Side-chain swaps in a minibinder against a phage integrase

The binder covers a largely helical surface of a phage integrase from Enterobacterales, where nonpolar side chains lie among polar and charged ones. All structures here are computed, and every binding outcome is a prediction drawn from them, with nothing measured.

Target sequence, possibly one domain of the protein: MKDNHSSDEHQQKVDVWEQMLSNYFYNKVLRPDTEKTYRKMVRLFLRYCGVCENALPLPDEVTHEHVLRWRRNELNIQKVRERTWNTKTRHMQSLYNYWIKKGIVSLKENPFSETQIEPGEKQKKVYTQSQLRTIYRILEQFQQQENMLPPDQAHFQACAGLSHSILVCCAGNAEADGYSF

Starting binder, 70 residues with three helices: SEEEQIDRMARRFLRRSRELEKIALEVLEEGDLDDDDKEIIRDFLAAVRIARARKSSKAFRRILRELRDQ

A model of the two together, with the target as the first chain:
Amino acid sequence: MKDNHSSDEHQQKVDVWEQMLSNYFYNKVLRPDTEKTYRKMVRLFLRYCGVCENALPLPDEVTHEHVLRWRRNELNIQKVRERTWNTKTRHMQSLYNYWIKKGIVSLKENPFSETQIEPGEKQKKVYTQSQLRTIYRILEQFQQQENMLPPDQAHFQACAGLSHSILVCCAGNAEADGYSF
Amino acid sequence: SEEEQIDRMARRFLRRSRELEKIALEVLEEGDLDDDDKEIIRDFLAAVRIARARKSSKAFRRILRELRDQ
């Protein structure tokens, strides 16, 4: 009897993706290094889904919104270069164009369509004041939980450097840190 | 140095990533955020989950540097 459906279901879904890739490779004449690249791109997408979406989609279940969230994660969180993202989405586009054309997936539109971006100069992230306050609420509560443990002067001082900046930003007042290295 | 402080904080975030995730989810579930603010929390949650999966504080160091530069 199997009561850990998440692990078994996960592998069953991975097996489907591997079968779909094998179908693509069988019908294309690709160099081995190119095949490895396609496998890597699918693996990266599935890792994102498993980690950040808490579920692996089957190929038919991939939506444009999945792809837009993956792109946001790649560019804004992982800071992947735009050229690198474009390579990833182009590989996935090629897979889905083929699978849709052959009727292997029941999607009408490629979920990766039009997801490339023009490479540009790297720009620093600018948060709005509301976004900063939101991030700082999380960090402030995290620091408060640290303070509920017996105090560690070195630990508190490392956090206080950033916590002081956070409190000044949110409250407009200097925070009394009480600790220093 | 400032980079040493960022490194220490990022390692603490990784070490206590489950607590950090719980706090972020609690803030997300409060009823006073607009959609743009909720999206920032979701980005932060993604960073926490990826950092934990990779056992790497790299994403946290980048976020801390971005906050410093505001």
């Amino acid at each position: 009897m199997k009561d850990n459906h998440s692990s078994d279901e996960h592998q069953q879904k991975v097996d489907v993706w591997e079968q779909m890739l094998s179908n693509y490779f069988y019908n294309k004449v690709l160099r081995p290094d190119t095949e490895k690249t396609y496998r890597k791109m699918v693996r990266l997408f599935l890792r994102y889904c498993g980690v950040c979406e808490n579920a692996l989609p089957l190929p038919d279940e991939v939506t444009h919104e999945h792809v837009l969230r993956w792109r946001r994660n790649e560019l804004n969180i992982q800071k992947v270069r735009e050229r690198t993202w474009n390579t990833k989405t182009r590989h996935m586009q090629s897979l889905y164009n083929y699978w849709i054309k052959k009727g292997i997936v029941s999607l009408k539109e490629n979920p990766f369509s039009e997801t490339q971006i023009e490479p540009g100069e790297k720009q620093k992230k600018v948060y709005t004041q509301s976004q900063l306050r939101t991030i700082y609420r999380i960090l402030e509560q995290f620091q408060q939980q640290e303070n509920m443990l017996p105090p560690d002067q070195a630990h508190f001082q490392a956090c206080a450097g950033l916590s002081h900046s956070i409190l000044v930003c949110c409250a407009g007042n200097a925070e009394a840190d009480g600790y220093s290295f | 140095s400032e980079e040493e402080q960022i490194d220490r904080m990022a390692r603490r975030f990784l070490r206590r990533s489950r607590e950090l995730e719980k706090i972020a989810l609690e803030v997300l579930e409060e009823g006073d955020l607009d959609d743009d603010d909720k999206e920032i929390i979701r980005d932060f949650l993604a960073a926490v989950r990826i950092a934990r999966a990779r056992k790497s504080s790299k994403a946290f160091r980048r976020i801390l540097r971005e906050l410093r530069d505001q």

Binder helix 1 lies along the target's Ile138, Leu139 and Phe142. Helix 2 runs from the target's Gln131 past Arg72 to Val51, and helix 3 meets its Lys79 and Tyr127. Each candidate carries swaps made to the current lead, which at first is the starting binder.

1. F13L changes a helix 1 phenylalanine that rests against target Leu139 and Phe142. In silico, affinity declines relative to the current lead, and the swap is dropped. The model cannot place this candidate reliably. Leucine offers less surface than the ring, which may matter in this starting context, but there are no new contacts to check.

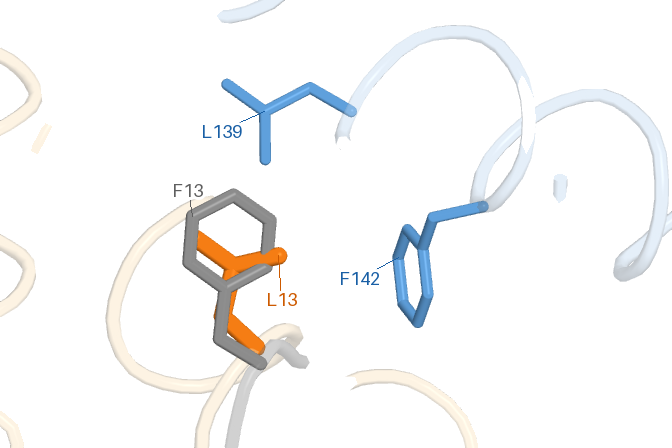
F13L beside target Leu139 and Phe142, with the old side chain in gray, the new one in orange and target residues in blue. Here and below, any dashes link polar atoms that lie close in one sampled model; the text goes by what most predictions agree on, which may be fewer bonds.

2. L33F replaces a loop leucine that only grazes target Thr134 and Arg137. Predicted recognition of the target is poorer than in the current lead, which stays. Again no dependable complex emerges. A rigid ring may be hard to fit into this loop, though that is a guess.

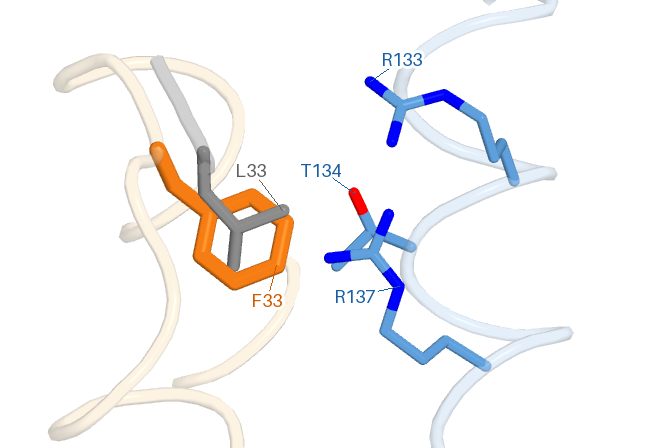
L33F with target Arg133, Thr134 and Arg137.

3. R62A trims a helix 3 arginine lying against target Lys79. According to the structural model, binding is essentially unaffected, and the swap is not kept. Ala62 still touches Lys79, so the long, positively charged side chain appears dispensable here.

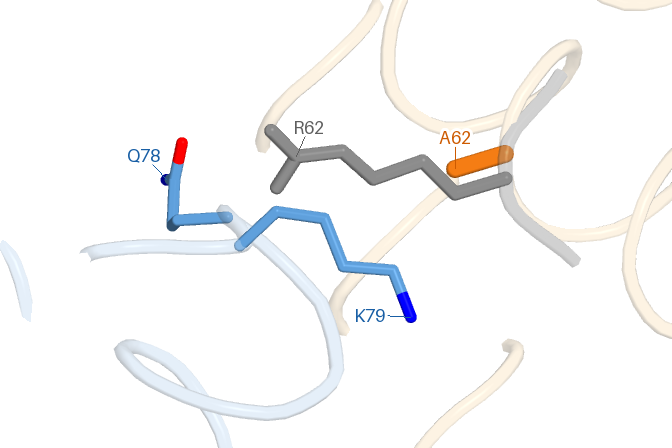
R62A near target Gln78 and Lys79.

4. I40A+A59P shrinks a helix 2 isoleucine that contacts target Tyr127, Gln131 and Ile135, and changes a helix 3 alanine with no lasting target contact. One would expect this candidate to bind more tightly, and it becomes the current lead. Ala40 keeps only Gln131, and Pro59 stays clear of the target. Binder Asp36 and Asp37 gain hydrogen bonds to Gln131, each involving backbone, and binder Asp43 gains a salt bridge to target Lys125. A smaller residue 40 may let helix 2 settle better, though this pair cannot separate that from an effect of the proline.

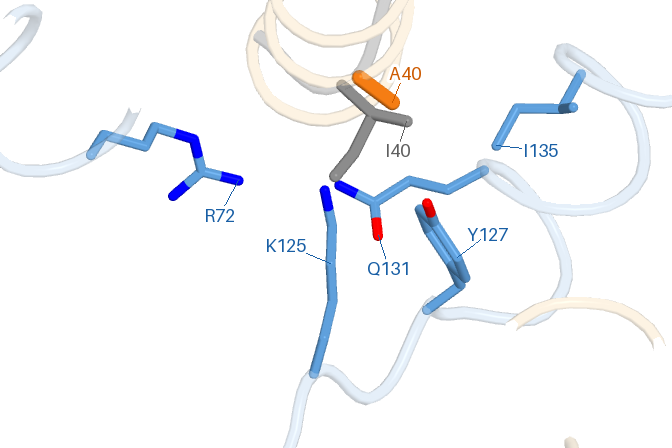
I40A among target Arg72, Lys125, Tyr127, Gln131 and Ile135.

5. M9L alters a helix 1 methionine that, in the current lead, touches target Met148. Taken alone, it may well bind about as tightly as the lead in the model, and it is set aside. Leu9 meets target Phe156 instead, apparently an even trade between nonpolar partners.

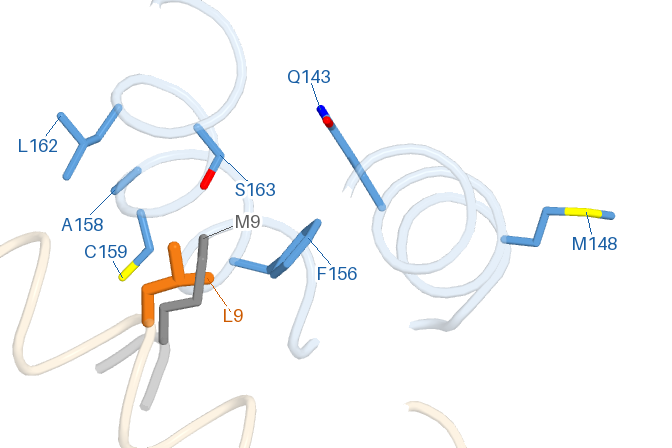
M9L with target Met148, Phe156 and neighboring residues.

6. E2F+M9Q replaces a helix 1 glutamate that has no regular partner, along with the methionine on target Met148. In silico, affinity is on par with the current lead, so neither swap is kept. The binder repositions: Phe2 reaches target His164, Gln9 just brushes target Gln143, and binder Val27 gains target Arg137. Either these changes offset one another or this end of helix 1 contributes little.

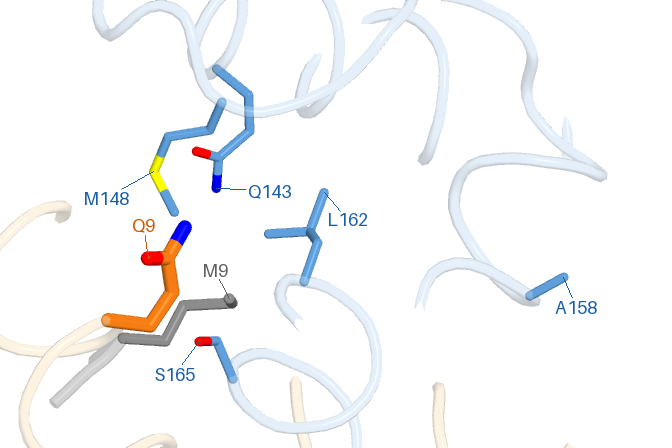
M9Q with target Gln143, Met148, Ala158, Leu162 and Ser165.

7. A53E puts a charge in place of a helix 2 alanine touching target Val51. Modelled recognition is about equal to that of the current lead, which stands. Glu53 keeps the Val51 contact, probably through the carbons at its base, which would leave the acidic tip free to face water.

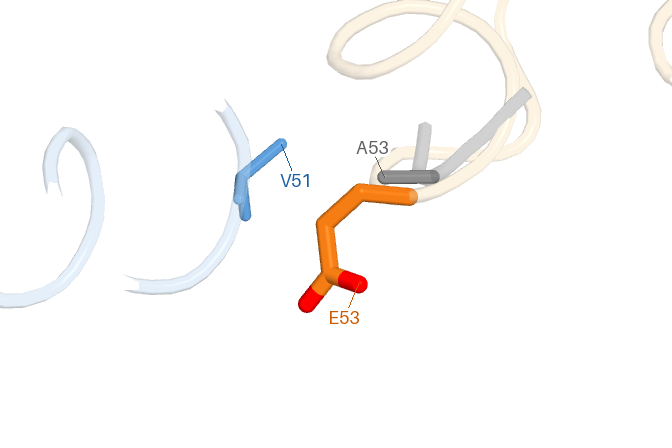
A53E next to target Val51.

8. F13L+D37N revisits the phenylalanine on target Leu139 and Phe142, and neutralizes a helix 2 aspartate hydrogen bonded to target Ser130 and the Gln131 backbone. According to the structural model, binding is about unchanged, and the pair is left behind. Asn37 preserves both bonds, so they seem not to need a charge. Leu13 holds only Phe142, while binder Phe44 gains target Ile135 and binder Arg62 loses target Ile77 and Lys79. The cost seen in candidate 1 is absent, perhaps offset by D37N or by the swaps already in the lead.

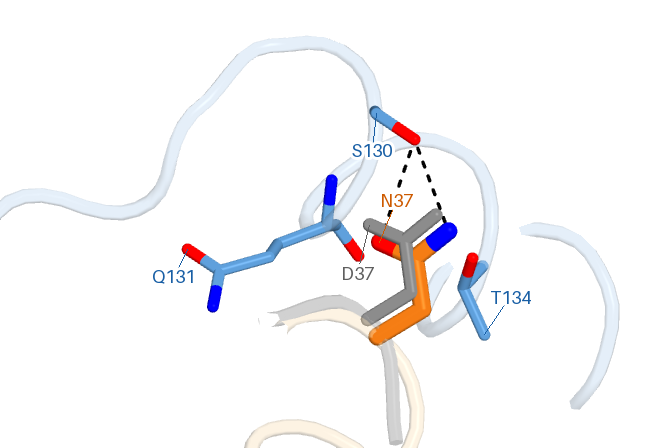
D37N with target Ser130, Gln131 and Thr134.

9. D36T changes a helix 2 aspartate whose backbone hydrogen bonds to target Gln131. One would expect it to bind about as tightly as the current lead, and it is not adopted. The binder sits differently, yet Thr36 makes the same bond, as is reasonable for a main-chain contact.

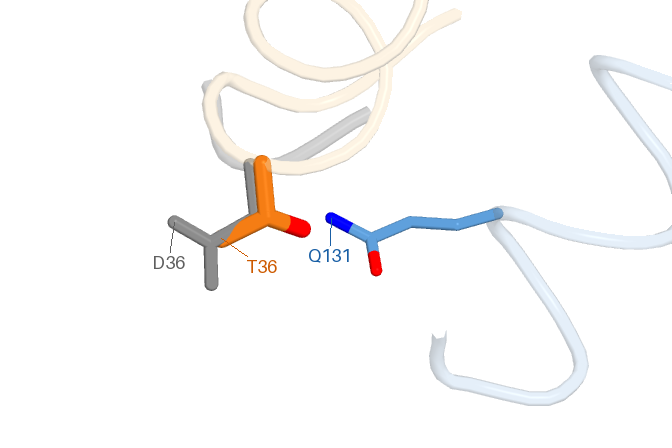
D36T beside target Gln131.

10. R12A+E19A shortens two helix 1 residues: the arginine skims target Phe142, Glu146 and Met148, and the glutamate skims target Gln145. The pair may well match the current lead in predicted binding, and the lead is unchanged. Ala12 stays in faint contact with Phe142, and Ala19 touches Glu146. Neither charged side chain seems to have been contributing much.

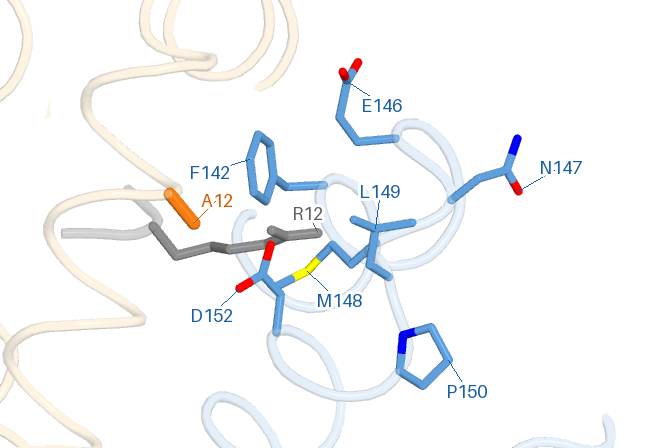
R12A with target Phe142, Glu146, Met148 and nearby residues.

11. M9L+E19L puts leucines in place of the methionine on target Met148 and the glutamate at the edge of target Gln145. In silico, affinity improves, and both swaps enter the current lead. Leu9 again meets target Phe156, while Leu19 lies against target Phe142 and Gln145. Since M9L alone was neutral on the same background, E19L is the likelier source of the gain. Leucine can probably cover the Phe142 ring in a way that neither glutamate nor a short alanine does.

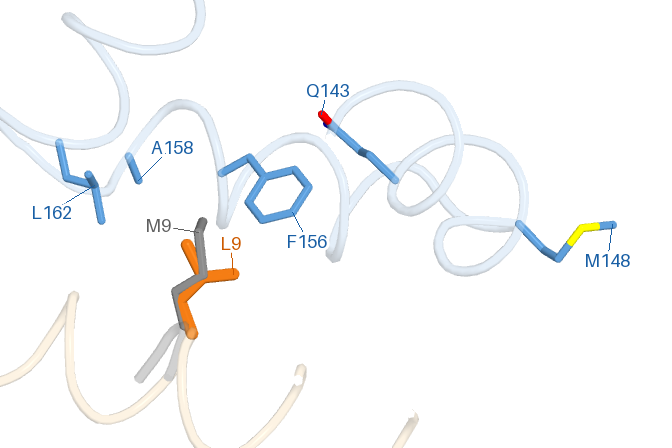
M9L with target Gln143, Met148, Phe156, Ala158 and Leu162.

12. F13D+I50L+L64G changes the phenylalanine on target Leu139 and Phe142, a helix 2 isoleucine on target Cys52 and Gln78, and a helix 3 leucine with no consistent target contact. Predicted recognition is far poorer than in the current lead, and all three are discarded. The model finds no trustworthy placement. Aspartate would bring charge into a nonpolar patch, and glycine could loosen helix 3, but no single swap can be blamed.

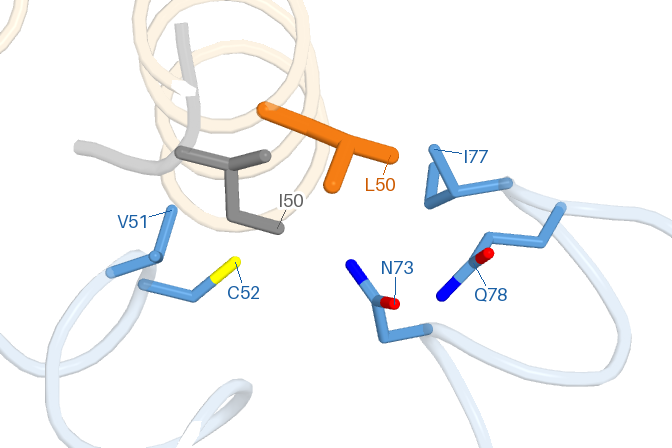
I50L among target Val51, Cys52, Asn73, Ile77 and Gln78.

13. I41V+A53E shortens a helix 2 isoleucine on target Thr134 and Ile138, and again replaces the alanine on target Val51. According to the structural model, binding stays about level, so the current lead remains. Val41 keeps Ile138 but loses Thr134. Glu53 keeps Val51 and adds a salt bridge to target Arg47. An exposed ion pair often yields little because water competes for both charges, though a small gain and loss could also be cancelling.

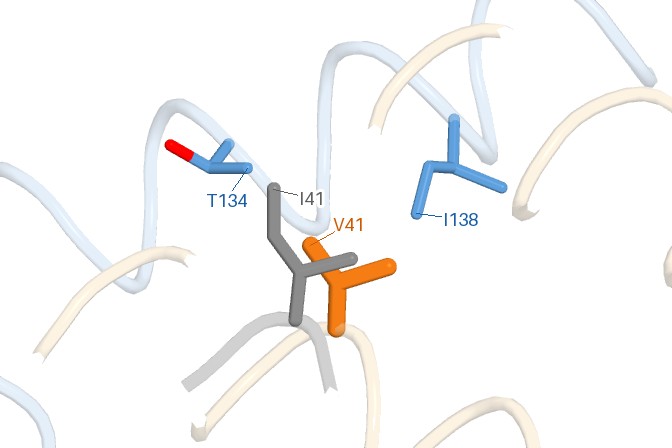
I41V with target Thr134 and Ile138.

14. E4A+R54Q+R62N replaces a helix 1 glutamate that stays off the target, a helix 2 arginine hydrogen bonded to target Gln78, and the helix 3 arginine now bonded to the backbone of target Ile77 and Gln78. One would expect tighter binding, and all three pass into the current lead. Ala4 remains uninvolved, Gln54 keeps the Gln78 bond, and Asn62 bonds to the Ile77 backbone while touching target Lys79. Binder Glu39, Ala46 and Ala47 gain target Arg69, Cys52 and Ile77, respectively, while binder Leu33 and Glu66 lose contact with target Thr134 and Lys125. Neutral amides may suit this basic region better than arginines. R62A alone made no difference earlier, however, and the credit belongs to the set.

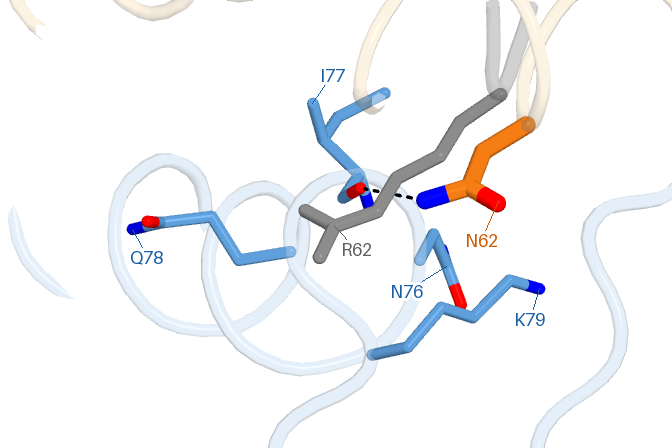
R62N with target Asn76, Ile77, Gln78 and Lys79.

15. D43L+A47P changes two helix 2 residues, an aspartate salt bridged to target Arg72 and an alanine touching target Ile77. The pair may well bind less tightly than the current lead in the model, and it is dropped. Leu43 lies against target Arg69 and Arg72 but cannot pair with their charges, and Pro47 still touches Ile77. Binder Asp37 loses its bond to the target Gln131 backbone and gains one to target Thr134. The missing salt bridge, strain from a mid-helix proline, or both could be responsible.

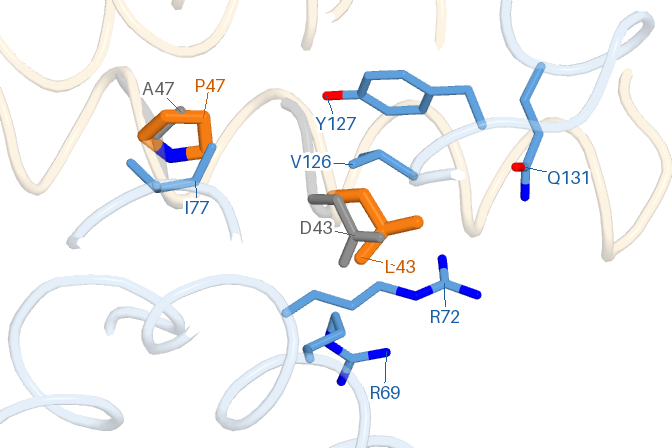
D43L+A47P with target Arg69, Arg72, Ile77, Val126, Tyr127 and Gln131.

16. I63F enlarges a helix 3 isoleucine that touches target Ile77. In silico, affinity improves over the current lead, and the swap is carried forward. Phe63 reaches both Ile77 and target Ile135, so the ring probably fills nonpolar space that isoleucine left open. Binder Asn62 also closes onto Ile77. The gain comes even though binder Arg42 approaches the like-charged target Arg69, and binder Ile23 and Glu39 lose some contact.

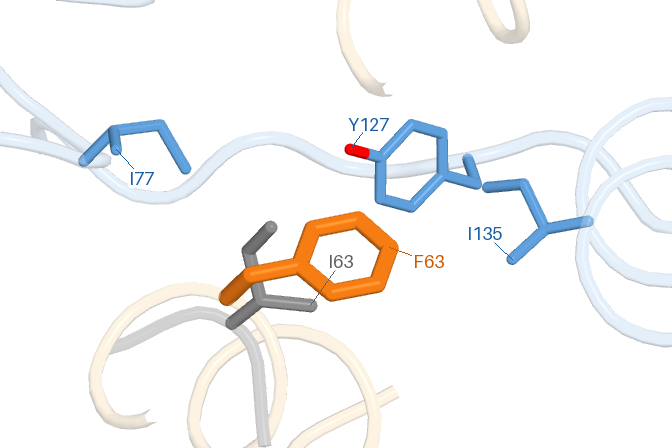
I63F among target Ile77, Tyr127 and Ile135.

17. A46D+K58R replaces a helix 2 alanine on target Cys52 and a helix 3 lysine that lightly touches target Ile77 and Gln78. Computed recognition is poorer than in the current lead, which is retained. Asp46 keeps Cys52 and forms a salt bridge to target Arg69, while Arg58 bonds to the Gln78 backbone. However, binder Glu39 trades its Arg69 bridge for one with target Lys125, binder Asp32 loses its bridge to target Arg137, and binder Phe63 leaves Ile77. The new polar links may come at the expense of a better overall fit, with either swap a possible cause.

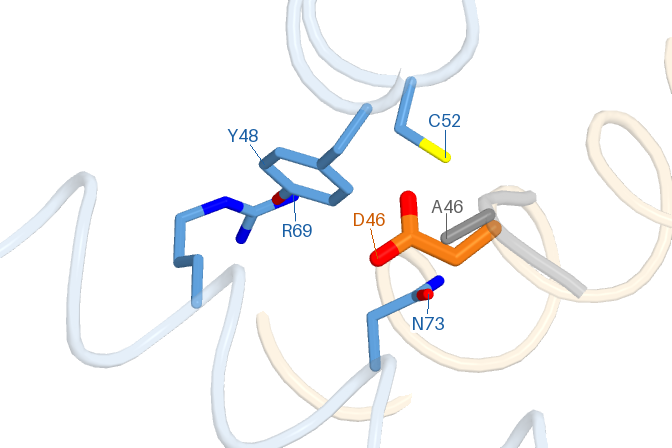
A46D with target Tyr48, Cys52, Arg69 and Asn73.

18. A40I restores the original isoleucine where alanine now touches target Tyr127 and Gln131. According to the structural model, binding falls sharply, and Ala40 stays. Ile40 adds contacts with target Thr134 and Ile135, while binder Glu39 loses its salt bridge to target Arg69 and turns toward Arg72 and Lys125. The branched side chain probably props helix 2 out of its preferred seat, despite touching more of the target. This single swap supports a role for I40A in candidate 4, although the background has since changed.

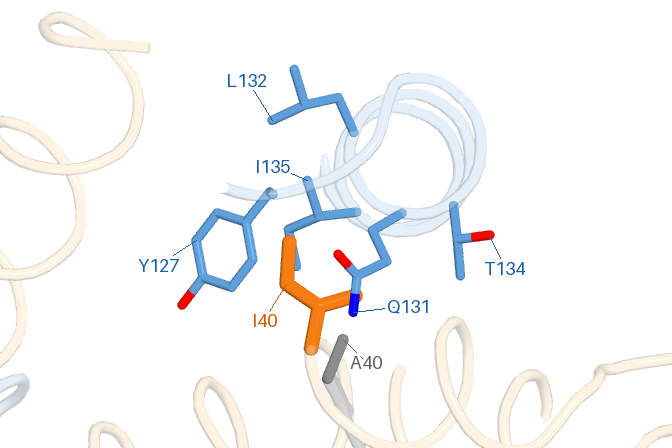
A40I among target Tyr127, Gln131, Leu132, Thr134 and Ile135.

The best design overall is candidate 16, which carries E4A+M9L+E19L+I40A+R54Q+A59P+R62N+I63F. It is predicted to bind far better than the starting binder, with a confidently modelled interface.

Final sequence: SEEAQIDRLARRFLRRSRLLEKIALEVLEEGDLDDDDKEAIRDFLAAVRIARAQKSSKPFRNFLRELRDQ

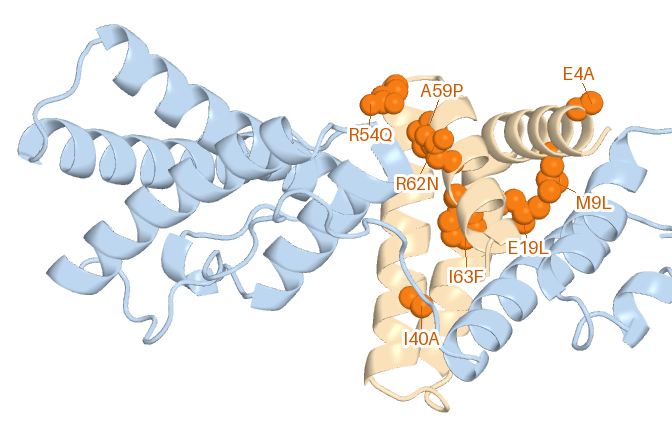
The whole final complex, with the target in pale blue, the binder in pale orange and side chains that differ from the start as orange spheres.

The predictions favor nonpolar coverage of target Ile138, Leu139 and Phe142, supplied by binder Phe13, Leu19, Leu20, Ile23, Ala24, Val27, Ile41 and Phe44. Size matters in opposite directions at two other binder positions. Position 63 does better with an aromatic ring spanning target Ile77 and Ile135, while position 40 does better with a small alanine against target Tyr127 and Gln131.

Around these patches, the favored design meets the target's basic residues with acids: binder Glu30 and Asp32 at Arg137, Glu39 and Asp43 at Arg69 and Arg72, and Glu66 at Lys79. Binder Arg16 pairs with target Glu146. Neutral hydrogen bonders at binder positions 54 and 62 suit target Ile77 to Lys79, and position 37 can be aspartate or asparagine. Binder positions 9, 36 and 53 tolerate the changes tried.

The predictions argue most directly against isoleucine at binder position 40 and phenylalanine at 33, and suggest keeping the ring at 13, whose replacement by leucine depends on context. Evidence from combined swaps also urges caution about charge at 13 or 46, losing the acid at 43, and placing proline at 47 or glycine at 64. On this surface, an added contact or salt bridge does not by itself raise predicted affinity.